# Mutating a minibinder against a Lactococcus ABM domain protein

An asparagine stood out at the binding site on this ABM domain-containing protein from Lactococcus. Set in a helix near a hydrophobic pocket, it hydrogen-bonded to the backbone of an 84-residue minibinder. Every structure and binding outcome described here was computed, not measured.

Target sequence: MIIVNAKFFIKDEKREEFLRDTEELIASSRQEEGCLTYDLYEAVLSTNEFVMIENWASLETIEKHNTNPLLLAFAQNISKYSVKKPELQIVEKGVK

Starting binder: MSLYEKLADKLLELLEEGQFLAYFEFDGDKLYLIREDGSREEAKEIAEELKKKIEEDGSFFVDVGGVMVYVVKDGNKVTFLIIF

Computed backbone of the complex, before any changes:
């Protein structure tokens, strides 16, 4: 199982665009084979700081996620939404 | 050029070609780029440096034209993940 934390730091004026894009991405990602969890959270005390918490069955399922057109669009747009680069953490739980 | 610059250039080329499932594969000390159609191209320029980098750090990130790409080895396969 692969755990992904993707933290985002969003410009106030881009908040609504970011949230709209993530709603579509979340809905699409949750339907992908091997996507176990795909949820967005906002820091209660730090407005516009978000984390996407993801669990994937395997590296292979994350590789196939590369082909999701909503992911590709999101990846190309995130720099325009952000005050600084996203922070990414990937942890493999156990052997698989 | 550094490993990162060579790798970023190759990965950007692949993204512009639409090769989202391309990967590298080691055959001994030789490294091959495998495209989605199954074609193979030896990647001589990066093979030794990539092997050392993976042995030292396991996995790492490369900035590819503004897109953060995670590079990870699983067996002999080296894959590229757009993680969000």
């Amino acid at each position: 199982m692969i755990i992904v934390n993707a933290k985002f730091f969003i410009k106030d004026e881009k908040r609504e665009e970011f949230l709209r894009d993530t709603e579509e991405l979340i809905a699409s990602s949750r339907q992908e084979e091997g996507c176990l969890t795909y949820d967005l959270y906002e820091a209660v005390l730090s407005t516009n700081e978000f984390v996407m918490i993801e669990n994937w069955a395997s590296l292979e399922t994350i590789e196939k996620h590369n082909t999701n057109p909503l992911l590709l669009a999101f990846a190309q747009n995130i720099s325009k939404y952000s005050v600084k680069k996203p922070e990414l953490q990937i942890v493999e739980k156990g052997v698989k | 050029m550094s490993l990162y610059e060579k790798l970023a250039d190759k990965l950007l080329e692949l993204l512009e070609e639409g090769q989202f499932l391309a990967y590298f594969e080691f055959d001994g000390d030789k490294l091959y780029l495998i495209r989605e159609d199954g074609s193979r191209e030896e990647a001589k320029e990066i093979a030794e440096e990539l092997k050392k980098k993976i042995e030292e750090d396991g996995s790492f990130f490369v900035d590819v034209g503004g897109v953060m790409v995670y590079v990870v080895k699983d067996g002999n396969k080296v894959t590229f993940l757009i993680i969000f």

Each step was compared with the reference, the best design so far, beginning with the starting binder. Mutations were carried forward only where stated.

## Step 1: I83V and F84R

In the binder's C-terminal loop, I83 touched target V4 and I90, while F84 filled a pocket including target F8, L71 and F74. After I83V and F84R, the binder likely bound far more loosely. No reliable complex emerged. Burying a charge among hydrophobic residues was a plausible cause, though neither mutation was isolated.

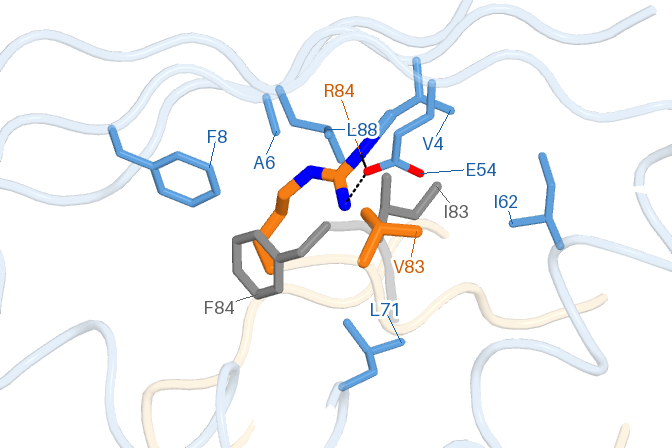
F84R and I83V, with old side chains gray, new ones orange, and target residues including V4, F8 and L71 blue. In every panel, a dashed line is a polar contact in that particular model; the description keeps to bonds found in a majority of the models.

## Step 2: F20Y and V67I

Binder loop residue F20 lay against target N66, T67 and L72; V67, on strand 5, grazed target A75. The binder with F20Y and V67I was a stronger predicted hit and became the reference. Y20 kept the same contacts, while I67 settled against A75. Isoleucine's extra carbon may have filled a gap, although either mutation could have been responsible.

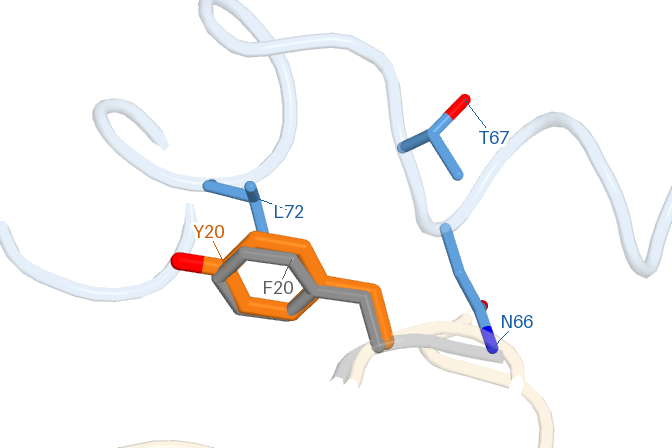
F20Y beside target N66, T67 and L72.

## Step 3: I83P

Binder I83 rested on the target's strands at V4 and I90. With I83P introduced, predicted affinity rose, and the mutation was kept. P83 touched target L88 instead, binder F84 shifted from target L71 to I78, and binder K77 lost its salt bridge to target E63. Proline restricts the backbone and may have held the tail in a shape suited to the pocket.

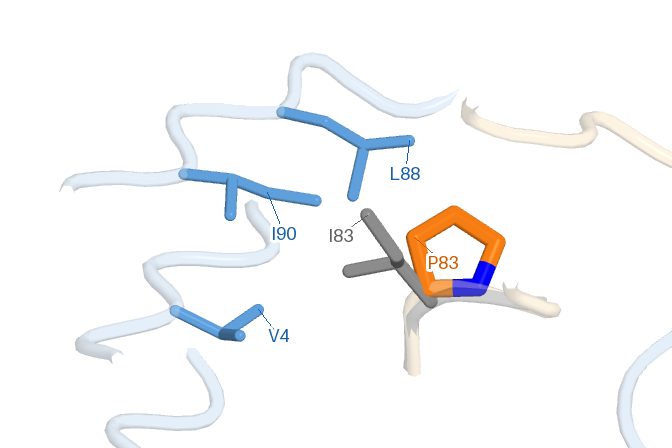
I83P beside target V4, L88 and I90.

## Step 4: F80S and I82H

Binder F80, on strand 6, and I82, in the tail, made backbone hydrogen bonds to target N66; I82 also touched target L71. Following F80S and I82H, modelled binding was severely impaired. The binder found no dependable placement. These hydrophobic side chains may have been needed to position the backbone against N66.

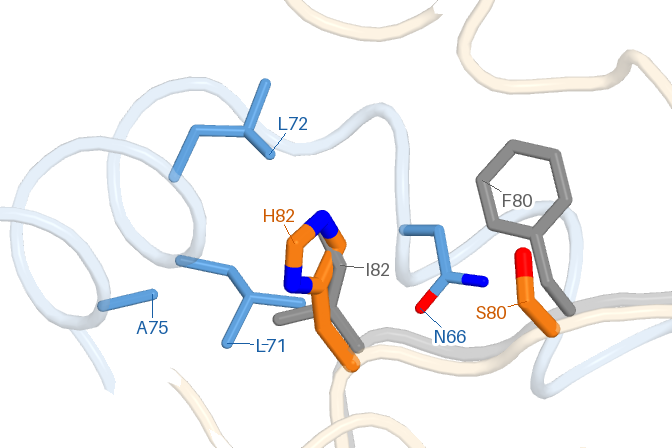
F80S and I82H near target N66, L71, L72 and A75.

## Step 5: D74M

Binder D74, on strand 5, leaned on target L59. Per the model, D74M probably lowered affinity sharply. M74 kept L59 and reached target E92. Around target E63, binder L21 gained packing and K77 recovered its salt bridge, while T79 lost packing. Binder M68 also left target L88. These mixed changes did not explain so large a loss.

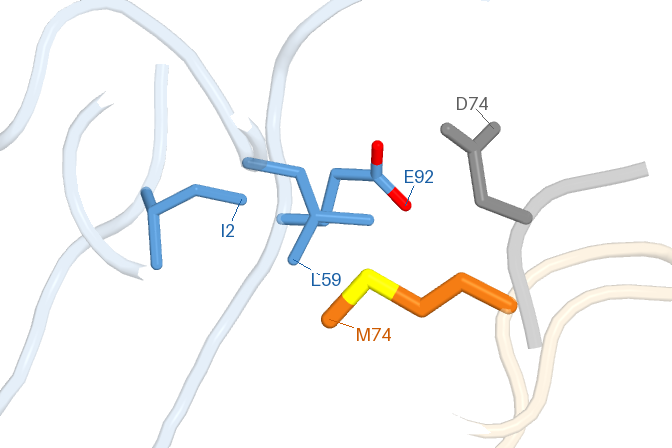
D74M with target I2, L59 and E92.

## Step 6: F61R, D63S, D74N and F84M

On binder strand 4, F61 touched target L88 and D63 had no lasting partner; binder D74 met target L59, and F84 occupied the pocket. The predicted grip of the F61R, D63S, D74N and F84M variant was far looser than before. No convincing arrangement formed. Losing the pocket's aromatic ring was one possible cause among several.

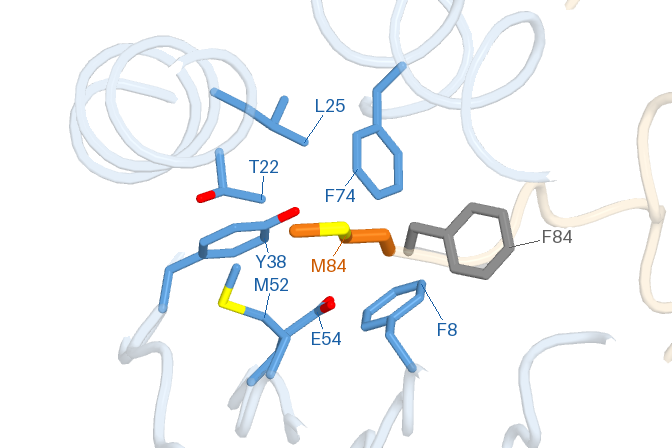
F84M among target residues including F8, Y38 and F74.

## Step 7: D74L, F80L, L81N and F84N

Binder L81, on strand 6, nestled against target L59, I62 and E63. Binder D74 shared L59, F80 bonded to target N66, and F84 sat in the pocket. After D74L, F80L, L81N and F84N, the binder likely bound much more weakly. Its position was unresolved. Polar asparagines probably suited the hydrophobic contacts poorly, though the effects could not be separated.

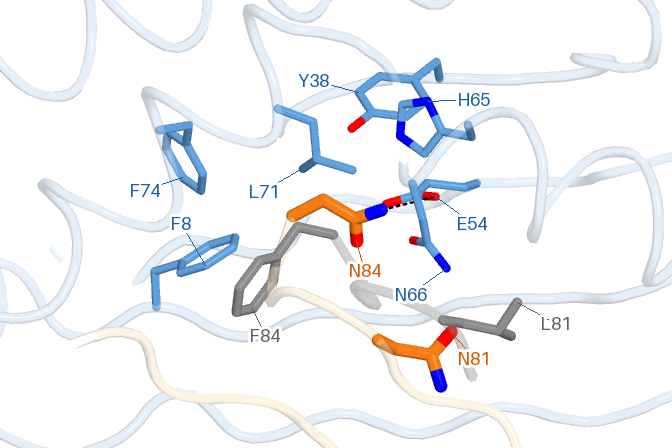
L81N and F84N near target F8, H65, N66 and F74.

## Step 8: D74Y

Binder D74 still contacted target L59. The binder with D74Y was predicted to be a comparable hit to the reference, which stayed in place. Like methionine, tyrosine touched target L59 and E92, and binder K77 regained its salt bridge. Reaching E92 apparently offered no net benefit, and bulk alone could not account for the methionine result.

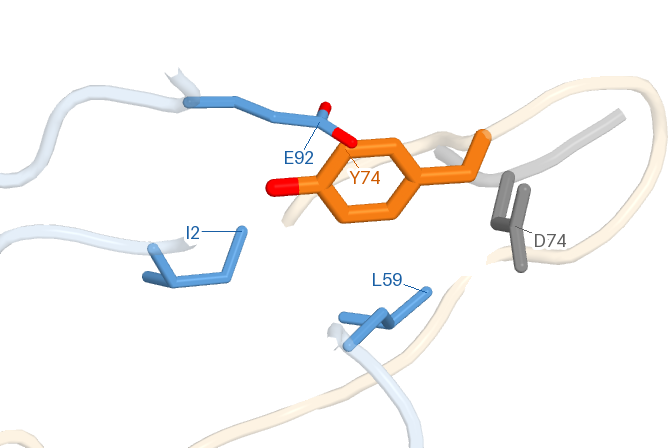
D74Y with target I2, L59 and E92.

## Step 9: Y20I and V78I

Binder Y20 touched target N66, T67 and L72, with a backbone hydrogen bond to N66; binder V78, on strand 6, made no consistent contact. With Y20I and V78I introduced, computed affinity fell. I20 lost the hydrogen bond and L72, while binder position 78 stayed out of contact. The missing bond may have mattered, though V78I could have acted within the binder.

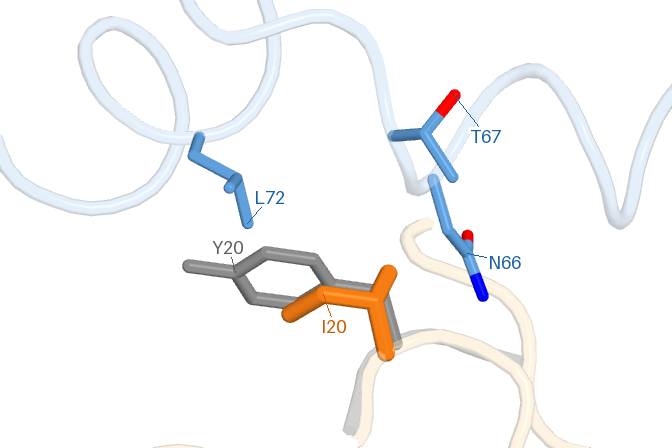
Y20I beside target N66, T67 and L72.

## Step 10: Y20P, E45D, F61E and T79K

Binder Y20 lay against target N66, T67 and L72, and loop residue E45 had no regular target partner. Binder F61 touched target L88, and T79, on strand 6, hydrogen-bonded to target E63. Following Y20P, E45D, F61E and T79K, the complex showed improved predicted binding, and all four entered the reference.

K79 formed a salt bridge with E63 and reached target L59. P20 kept the backbone bond to N66 but released L72, E61 only brushed L88, and D45 remained uninvolved. Binder F84 gained target A6. The charge pair and a stiffer loop were plausible contributors, but neither was tested alone.

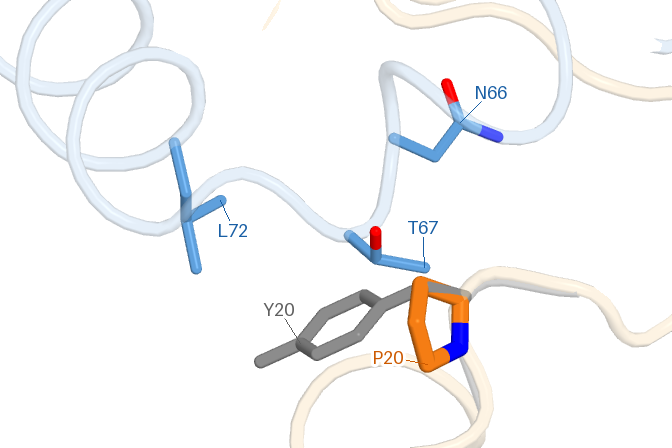
Y20P beside target N66, T67 and L72.

## Step 11: F84W

Binder F84 now sat among target A6, F8, F74, A75 and P86, its backbone bonded to target Y38 and H65. Per the model, F84W probably lowered affinity greatly. W84 kept those bonds but exchanged A6 for target I78. Binder M68 lost target P86 and binder K79 lost target L59, although a salt bridge appeared between binder D63 and target K85. The larger ring seemingly unseated its neighbours.

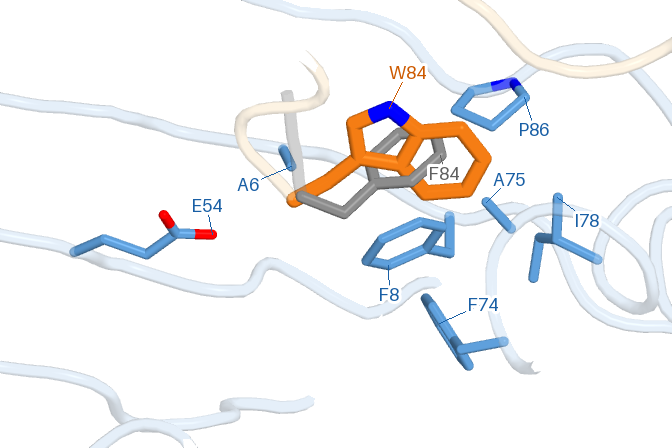
F84W among target A6, F8, F74, I78 and P86.

## Step 12: I82M and P83A

In the binder's tail, I82 touched target L71 and P83 touched target L88. The I82M and P83A variant's modelled grip was far looser than before. Yet both contacts survived, and M82 added packing against target N66 and L72. The contacts left the loss unexplained; a more flexible tail was one possibility.

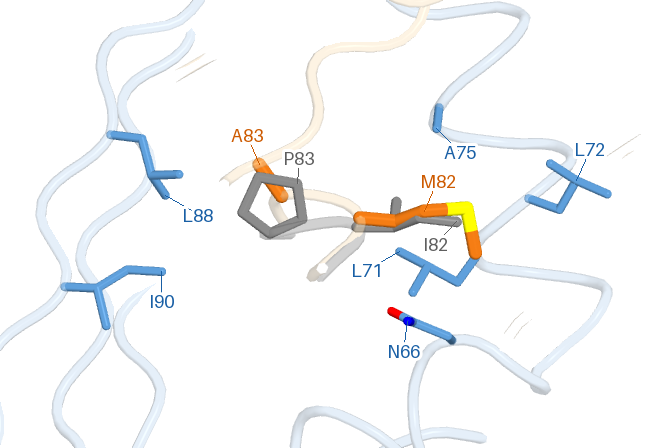
I82M and P83A near target N66, L71, L72 and L88.

## Step 13: L21F and L81I

Binder loop residue L21 rested on target E63 and T67, and binder L81 on target L59, I62 and E63. After L21F and L81I, the binder likely bound far more loosely. F21 traded T67 for target K64, while I81 kept the same partners. Either the bulky ring or isoleucine's branching near the backbone may have fitted this helix poorly.

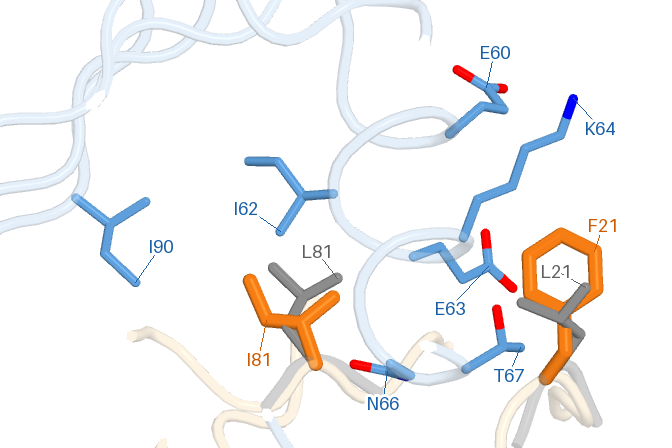
L21F and L81I with target I62, E63, K64 and T67.

## Step 14: Y70S and F84I

Binder Y70, on strand 5, covered target L88 and I90, while F84 filled the pocket. The binder with Y70S and F84I was a much weaker predicted hit than the reference. S70 scarcely reached I90. I84 kept its backbone bonds and gained target L71, but lost target A6, A75 and P86. Both smaller side chains probably left hydrophobic surface uncovered.

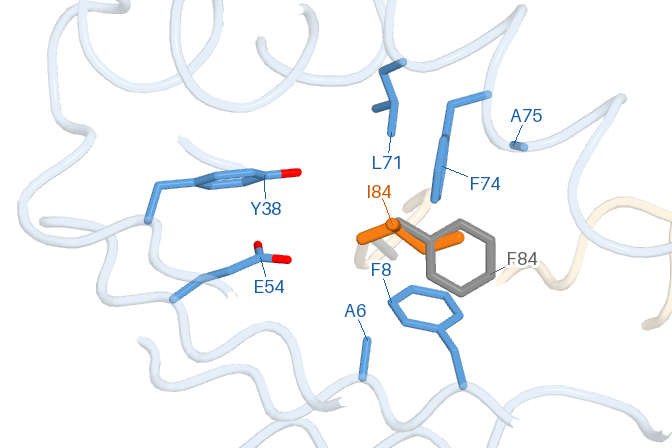
F84I among target A6, F8, L71, F74 and A75.

## Step 15: L21E and P83I

Binder L21 touched target E63 and T67, and binder P83 touched target L88. With L21E and P83I introduced, computed affinity fell steeply. E21 moved from E63 to target K64, and I83 returned to target V4 and I90. Binder K79 and L81 lost target L59, and F84 swapped target A6 for L71. Removing the proline likely contributed, consistent with step 3.

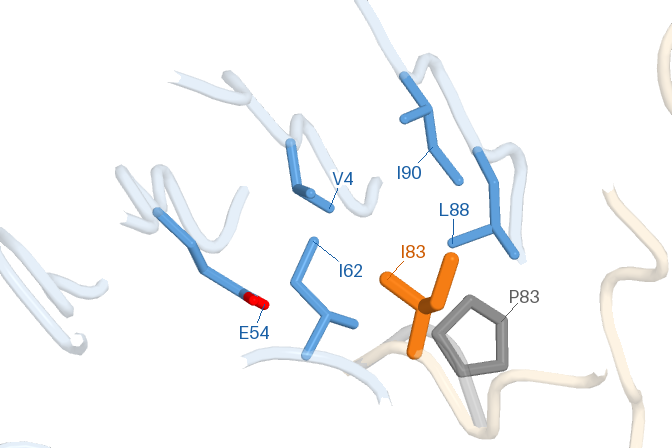
P83I near target V4, L88 and I90.

## Step 16: L21E

Binder L21, against target E63 and T67, was here mutated alone. Following L21E, the complex showed impaired predicted binding. E21 again left E63 for target K64, and binder K79 and L81 again lost target L59. Repulsion between the glutamates was a likely reason. The drop was smaller than in step 15, suggesting that P83I had added its own cost.

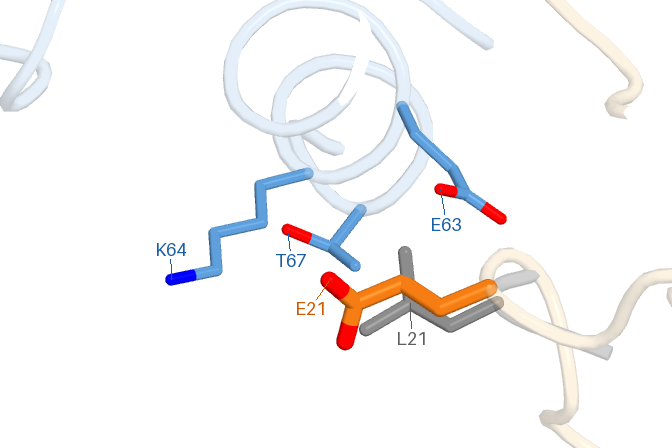
L21E beside target E63, K64 and T67.

## The final design

The best design was the step 10 reference, carrying F20P, E45D, F61E, V67I, T79K and I83P relative to the start. It was predicted to bind far better than the starting binder, with a confidently modelled interface.

Final sequence: MSLYEKLADKLLELLEEGQPLAYFEFDGDKLYLIREDGSREEAKDIAEELKKKIEEDGSFEVDVGGIMVYVVKDGNKVKFLIPF

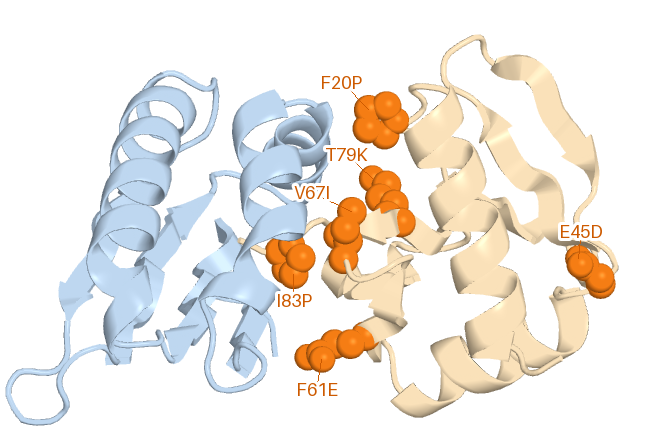
The whole final complex, with the target pale blue, the binder pale orange, and side chains differing from the start as orange spheres.

## What this target wants from a binder

The predictions favored phenylalanine at binder position 84, in the pocket around target F8 and F74, with proline just before it. Tryptophan at 84 did much worse on its own, as did every combination that replaced F84. They also favored backbone hydrogen bonds from binder positions 20, 80 and 82 to target N66, supplied by proline, phenylalanine and isoleucine.

Along the target helix from L59 to T67, the preferred binder had leucines at 21 and 81 and a lysine at 79 paired with target E63. Binder I67 met target A75 and Q76, while binder M68 and Y70 covered the hydrophobic stretch at target P86, L88 and I90. Most of these choices were never tested singly.

The predictions argued against glutamate at binder position 21 and methionine at 74. Less directly, they disfavored polar replacements at 80 to 82, a small residue at 70 and a more flexible tail. Added contacts alone did not ensure better predicted binding.